Side-chain swaps in an antibody Fv against a mycobacterial DNA-binding protein

An arginine at the end of a helix, offering both a positive charge and a long aliphatic stem, was the most distinctive residue of the site examined on this DNA-binding protein from Mycobacteriaceae. Every structure and binding outcome below was computed, and none was measured.

Target sequence: MNTSPPETAGPKEVAAVLHTTEQGLAQMRYRGMGPKFIKVNRKVLYRWSDVNAYLDANTVQRTDGPRGIA

Starting Fv: VH: QVQLQQWGAGLLKPSETLSLTCAVYGGSLRGYNWSWIRQPPGKGLEWIGEINHSGITLYNPSLKSRVTISVDTSKNQFSLKLSSVTAADTAVYYCARLALLSGMLTLDNWGQGTLVTVSS VL: DVVMTQSPLSLPVTPGEPASISCRSSQSLVDSDGKTYVDWYLQKPGQSPQLLIYLTSKRASGVPDRFSGSGSGTDFTLKISRVEAEDVGVYYCMQVGGTSVTFGQGTKVEIK

A model of the two together, with the target as the first chain:
Amino acid sequence: MNTSPPETAGPKEVAAVLHTTEQGLAQMRYRGMGPKFIKVNRKVLYRWSDVNAYLDANTVQRTDGPRGIA
Amino acid sequence: QVQLQQWGAGLLKPSETLSLTCAVYGGSLRGYNWSWIRQPPGKGLEWIGEINHSGITLYNPSLKSRVTISVDTSKNQFSLKLSSVTAADTAVYYCARLALLSGMLTLDNWGQGTLVTVSS
Amino acid sequence: DVVMTQSPLSLPVTPGEPASISCRSSQSLVDSDGKTYVDWYLQKPGQSPQLLIYLTSKRASGVPDRFSGSGSGTDFTLKISRVEAEDVGVYYCMQVGGTSVTFGQGTKVEIK
């Protein structure tokens, strides 16, 4: 039995976690930026695993060093 | 700090293909979109299109039939091709980075510009 | 598509005086918090455009506090409280929205 949080979330929840707006998140989707997402009919969902993968890909060790993978 | 350096042929004949390259120093292509913008002499800025590190593109509808933007992740570069040029394509061409700043997308870093002249 | 319209297109200024540039979008890009955002760029003579203001009102790094941005809905304003000679150039508003990135026509600021 798995009582963990839902596997997916809507744009409102994801925008809050990423400290962005729903408009900013929507523009990222349209432009191929940000976390991967799922389209179901006219609705958008995110897997939390994809949101976390996005955060991992943008993690840096040095403030003034190269961005992305060190 | 990231720097964008661009190059390519500055003089073309009509019907040729414009080809420009932008190299990214001091940072990775990942996490950003990479844009081309142009400015005809004495006129304003026109966005041409953009690409991410995975090769996903978005083009200005008015130009998309002639535009190809490509990325070469091994060289940390992206490029612009504009086919079938005419004198109307004479402009300074800029590469720029589209970045998420405080929750919205912004063109926060620009290349030095390349004047491309299409002879009449 | 969003159309960004700037006014005035030419703005002769006297150093030390304030200046104001208007930008109007053809439609509002309101997010869930009821806010709309634009960026402002300055292109000094012979240079590439440089980010000046983002998120409507936030100054980019190194931008003096005499520059301020404001606005909401479809109407946005860039103000320079005391114009200096180094502020000459063309100012562009910009919005990321719809299917593209859209700039205003530019406002040329020059010393009269």

Residues were numbered sequentially along each chain, not by an antibody scheme. Each round applied swaps to the incumbent, the best design so far. The starting Fv could not be placed on the target with confidence.

Round 1. The VH E50P/VL L29V/VL Y37F variant was assessed, and its predicted binding was weaker than the incumbent's. The swaps removed a negative charge from CDR-H2 and a methylene and a hydroxyl from CDR-L1. Neither design had a reliable pose, so contacts could not explain the decline.

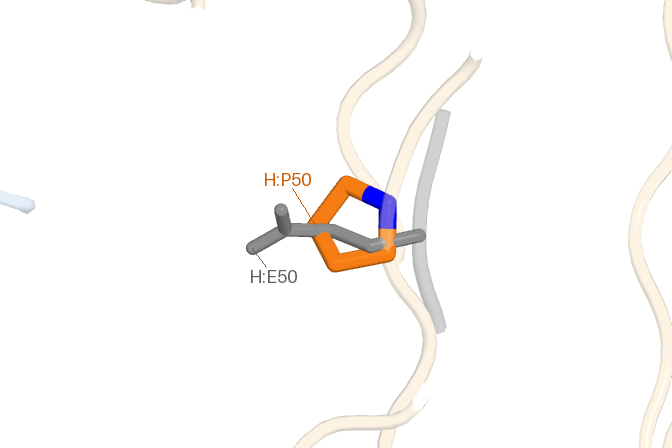
VH E50P with the old binder laid onto the new pose, old side chain gray and new orange; no target residue (blue in other close-ups) is near enough to be drawn. Here and below, any dashes link polar atoms that lie close in one sampled model; a bond that most other predictions lack is treated as absent in the text.

Round 2. VH T57A/VL Y37F was evaluated for its effect on binding, and the prediction was neutral. Removing hydroxyls from CDR-H2 and CDR-L1 left the placement uncertain, and the starting design was retained.

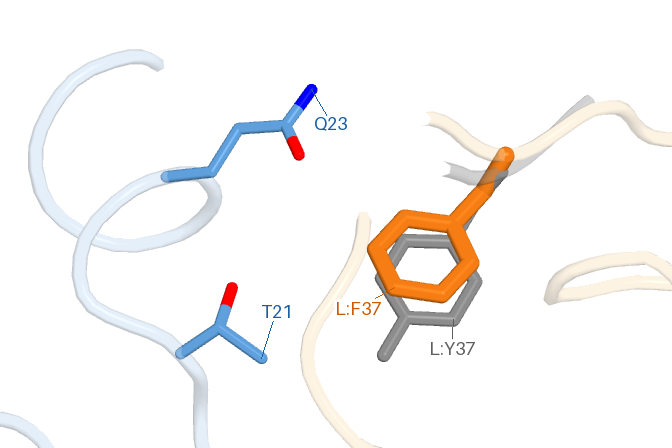
VL Y37F with target Thr21 and Gln23.

Round 3. The model suggested that VH S28G/VL T99S left affinity about where it was. These small truncations in CDR-H1 and CDR-L3 produced no dependable interface and were not kept.

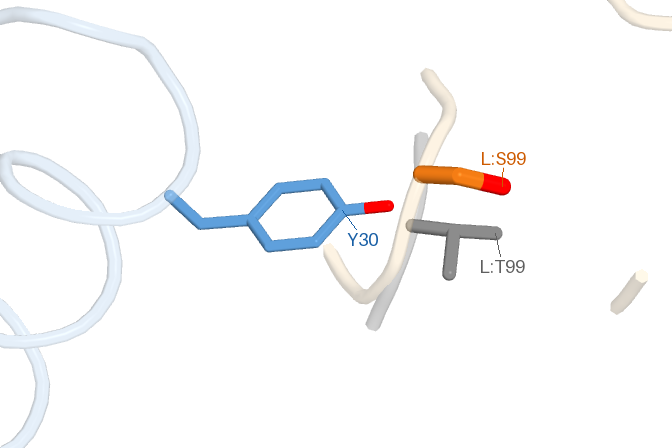
VL T99S with target Tyr30.

Round 4. The VH Y32D/VH G103L/VL S32Y swaps reduced predicted affinity. They exchanged a CDR-H1 ring for a carboxylate and added bulk to CDR-H3 and CDR-L1. With both poses uncertain, the cause was unresolved.

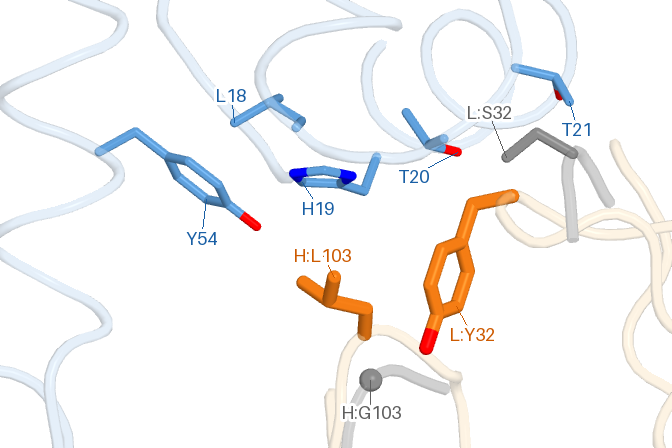
VH G103L/VL S32Y, the old binder laid onto the new pose, with target Leu18, His19, Thr20, Thr21 and Tyr54.

Round 5. For the VH M104L/VL L29H/VL G98I variant, modelled binding was stronger than the incumbent's, and a well-defined pose emerged. In CDR-H3, VH Leu104 lay against target Gln23. In CDR-L3, VL Ile98 met target Ala26 and Tyr30, while its backbone hydrogen-bonded to target Arg31. VL His29 made no persistent contact. A hydrophobic side chain in place of glycine plausibly helped cover the helix face, although no swap was isolated. All three were carried forward.

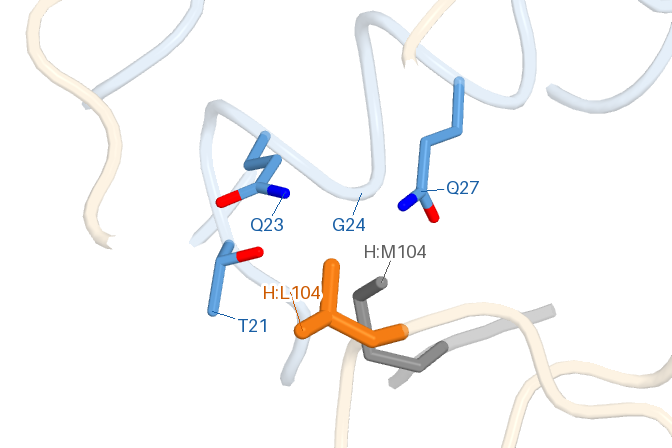
VH M104L with target Thr21, Gln23, Gly24 and Gln27.

Round 6. VH I56S/L58K/L98V was evaluated, and the computed effect on binding was unfavorable. VH Leu58 and Leu98 had rested against target Arg31, and VH Ile56 had grazed the target from Tyr30 to Gly32. The variant lost its defined pose, perhaps because it thinned the nonpolar surroundings of the arginine and brought a like charge nearby.

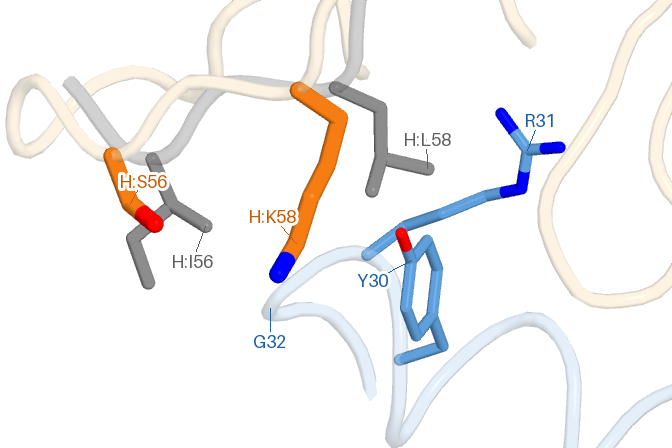
VH I56S/L58K with target Tyr30, Arg31 and Gly32.

Round 7. The model suggested that VH N33E/VH L58E/VL G34T left affinity far lower than before. VH Asn33 had contacted target Arg31 and Met33, and VH Leu58 the same arginine, whereas VL Gly34 had no lasting contact. No reliable pose remained. Although glutamate can pair with arginine, extra carboxylates may have been costly to bury here.

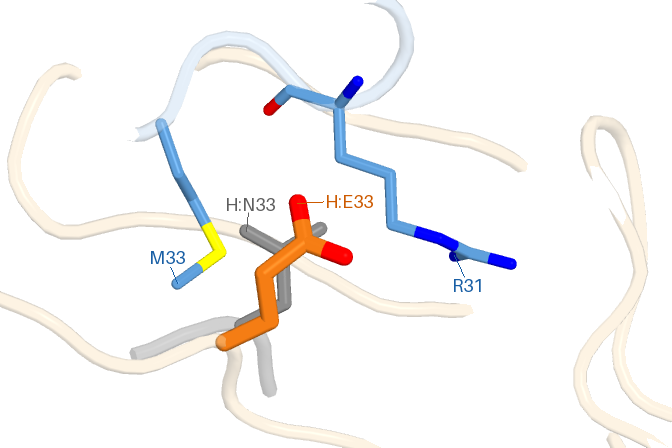
VH N33E with target Arg31 and Met33.

Round 8. The VH L100S/VH L104S/VL I98Q swaps lowered predicted affinity. They replaced hydrophobic side chains that had covered target Met28, Gln23 and the Ala26–Tyr30 patch, respectively. The placement became uncertain, consistent with a need for nonpolar cover along this helix.

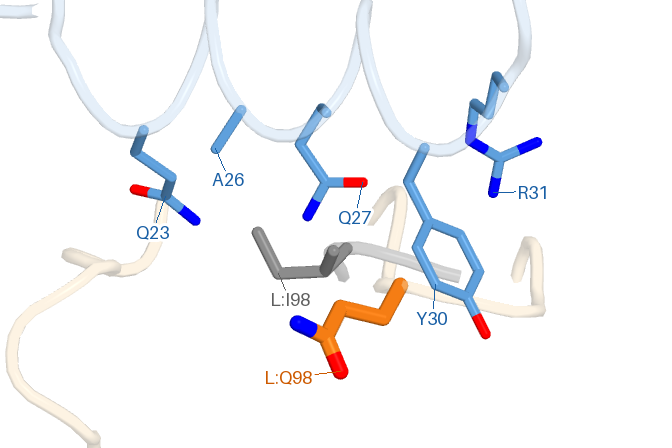
VL I98Q with target Gln23, Ala26, Gln27, Tyr30 and Arg31.

Round 9. The VH N33A/VL T36S variant was predicted to bind more strongly than the incumbent and replaced it. VH Ala33 only brushed target Arg31 and Met33, where asparagine had packed, and VL residue 36 had no stable contact in either form. No new contact explained the gain, though alanine may have relieved crowding or avoided burying an amide.

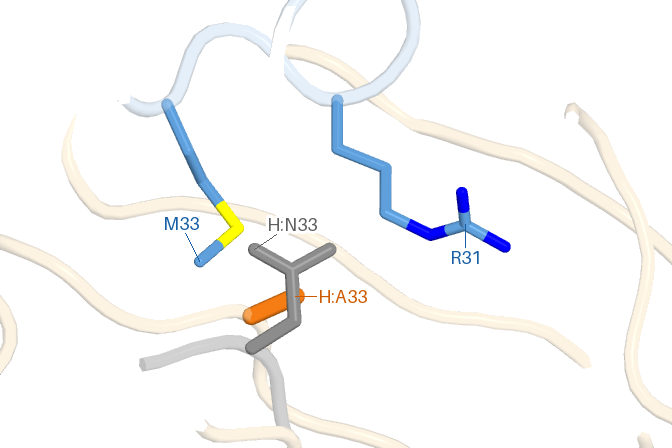
VH N33A with target Arg31 and Met33.

Round 10. VH Y32D/VH G103H/VL V96Q was evaluated, and the binding prediction was strongly unfavorable. VH Tyr32 had packed against and hydrogen-bonded to target Arg67. The VH Gly103 backbone had bonded to target Thr20 and Thr21, and VL Val96 had held target Gln27 through packing and a backbone hydrogen bond. The defined pose disappeared, possibly through lost packing or added bulk at the glycine.

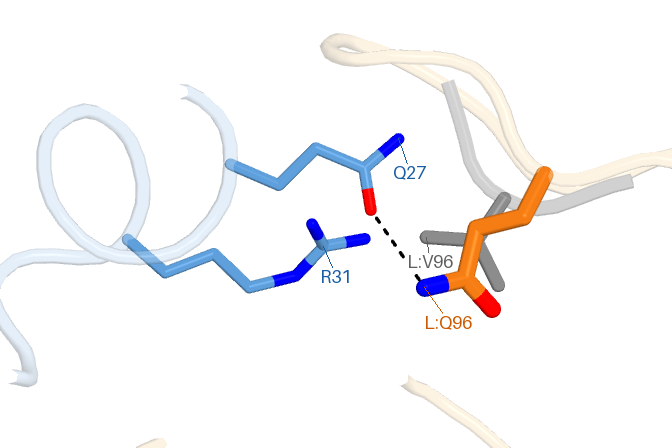
VL V96Q with target Gln27 and Arg31.

Round 11. The model suggested that VH L58N/VL G97P left affinity higher than before, and both swaps were kept. VH residue 58 shifted its packing from target Arg31 to Tyr30. VL Pro97 preserved the backbone hydrogen bond to target Arg31 and may have stiffened CDR-L3 in a suitable shape, but the two contributions were not separated.

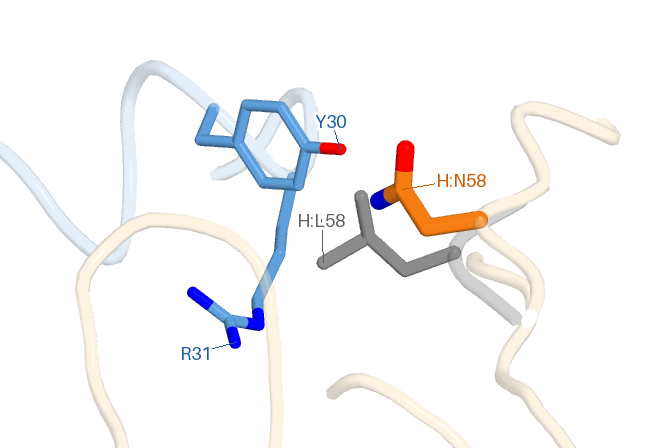
VH L58N with target Tyr30 and Arg31.

Round 12. The VH L104I/VL S36T/VL S100T swaps reduced computed affinity. VH Ile104 reached target Gln27 as well as Gln23, and VL Tyr37 gained contact with target Thr21. The new VL threonines kept their predecessors' contacts, but VL Pro97 lost its backbone hydrogen bond to target Arg31. The β-branched side chains may have shifted the loops at a cost that outweighed the added packing.

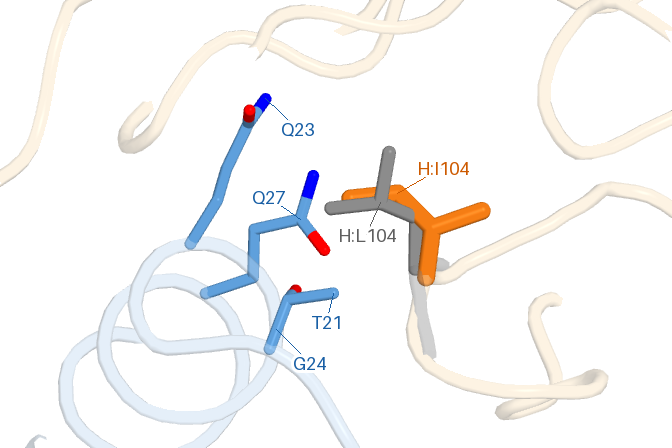
VH L104I with target Thr21, Gln23, Gly24 and Gln27.

Round 13. Predicted binding of the VH A33D/VL V96E variant was far weaker than the incumbent's. Carboxylates replaced an alanine close to target Arg31 and Met33 and a valine against target Gln27, and the Fv could no longer be placed reliably. As in round 7, burying charge was a plausible penalty.

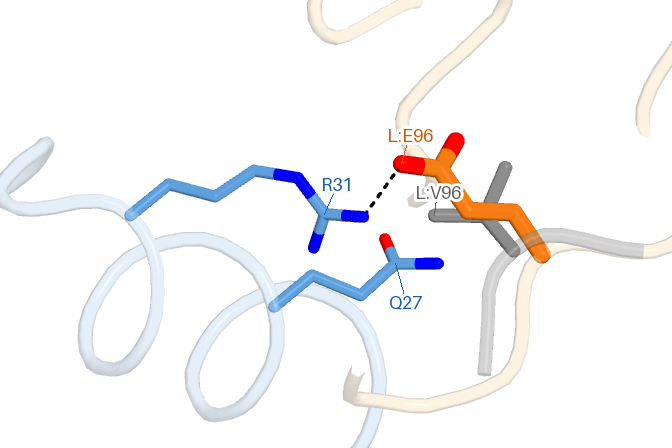
VL V96E with target Gln27 and Arg31.

Round 14. VH R30D/VH G31D/VL D31N was evaluated, and the predicted effect on binding was favorable. VH Gly31 had only skimmed target Met33 and Arg67, whereas VH Asp31 hydrogen-bonded to the target's Gly34 backbone and to Tyr54, against which it also packed. VH Asp30 retained a backbone bond to target Arg67, and the charge reversal may have eased repulsion. VL Asn31 turned a glancing contact with target Gln23 into packing and a hydrogen bond. All three swaps were adopted.

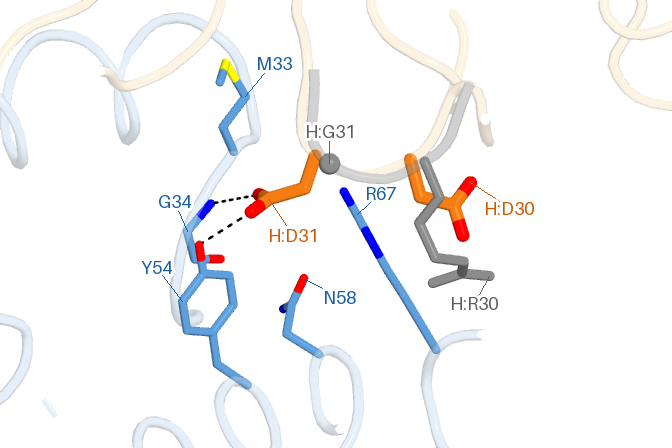
VH R30D/G31D with target Met33, Gly34, Tyr54, Asn58 and Arg67.

Round 15. The model suggested that VH E50D/L98G left affinity much lower than before. VH Asp50 kept the salt bridge and packing with target Arg31, but VH Gly98 lost the leucine's contact with that arginine. VH Asp31 gave up target Gly34 and Tyr54 for a salt bridge with target Arg67. New packing of VH Leu100 against target Met33 and VL Asn31 against target Thr21 did not compensate. A gap beside Arg31 may have rearranged the interface.

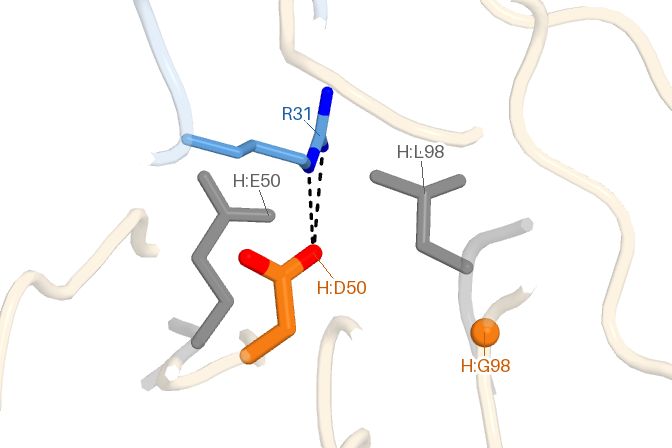
VH E50D/L98G with target Arg31.

Round 16. The VL N31S/I98L swaps enhanced predicted affinity and were kept. VL Ser31 still lay against target Gln23 but without the hydrogen bond. VL Leu98 released target Gln27 while keeping its contacts with Ala26, Tyr30 and Arg31. Elsewhere, VH Asn58 exchanged packing against target Tyr30 for a hydrogen bond to its backbone. That bond may have helped, but the contacts did not clearly explain the gain.

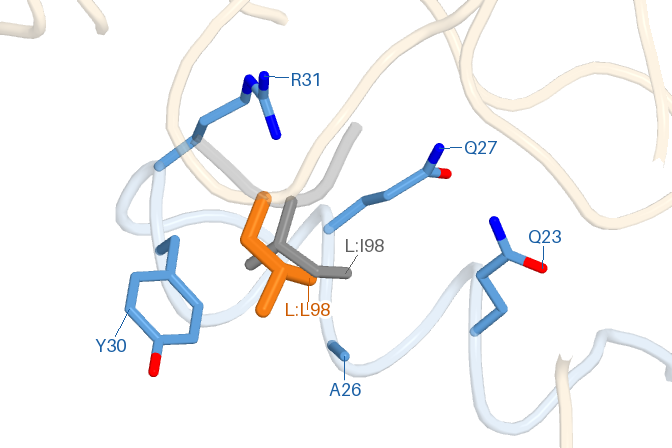
VL I98L with target Gln23, Ala26, Gln27, Tyr30 and Arg31.

The round 16 design was the best overall, with a confident interface and far better predicted binding than the start. Its net changes were VH R30D/G31D/N33A/L58N/M104L and VL L29H/D31S/T36S/G97P/G98L.

Final Fv: VH: QVQLQQWGAGLLKPSETLSLTCAVYGGSLDDYAWSWIRQPPGKGLEWIGEINHSGITNYNPSLKSRVTISVDTSKNQFSLKLSSVTAADTAVYYCARLALLSGLLTLDNWGQGTLVTVSS VL: DVVMTQSPLSLPVTPGEPASISCRSSQSHVSSDGKSYVDWYLQKPGQSPQLLIYLTSKRASGVPDRFSGSGSGTDFTLKISRVEAEDVGVYYCMQVPLTSVTFGQGTKVEIK

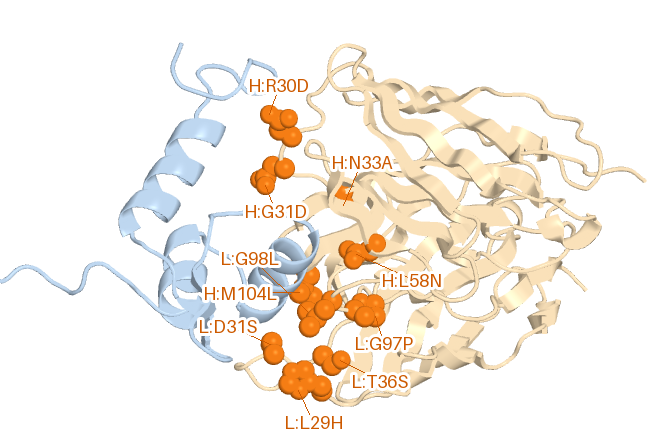
The whole final complex, target pale blue and binder pale orange, with side chains that differ from the start as orange spheres.

The predictions favored a binder that enclosed target Arg31. VH Glu50 supplied the countercharge, VH Leu98 and Leu105 the nonpolar walls, and the backbone of VL Pro97, Leu98 and Ser100 the hydrogen bonds. A small alanine at VH 33 suited this pocket, while VH Asn52 and Asn58 bonded to the adjoining target backbone.

Along the target helix, the predictions favored aliphatic side chains: VH Leu104 on Gln23, VH Leu100 on Met28, VL Val96 on Gln27, and VL Leu98 on Ala26 and Tyr30. At the edges, they favored glycine at VH 103 beside target Thr20 and Thr21, aspartate at VH 31 for target Gly34 and Tyr54, and tyrosine at VH 32 for target Arg67.

Because swaps came in groups, these preferences were inferences. The combinations to avoid were those that put charge at VH 33, VH 58 or VL 96, enlarged VH Gly103 while removing the VH Tyr32 ring, or shortened the CDR-H3 leucines.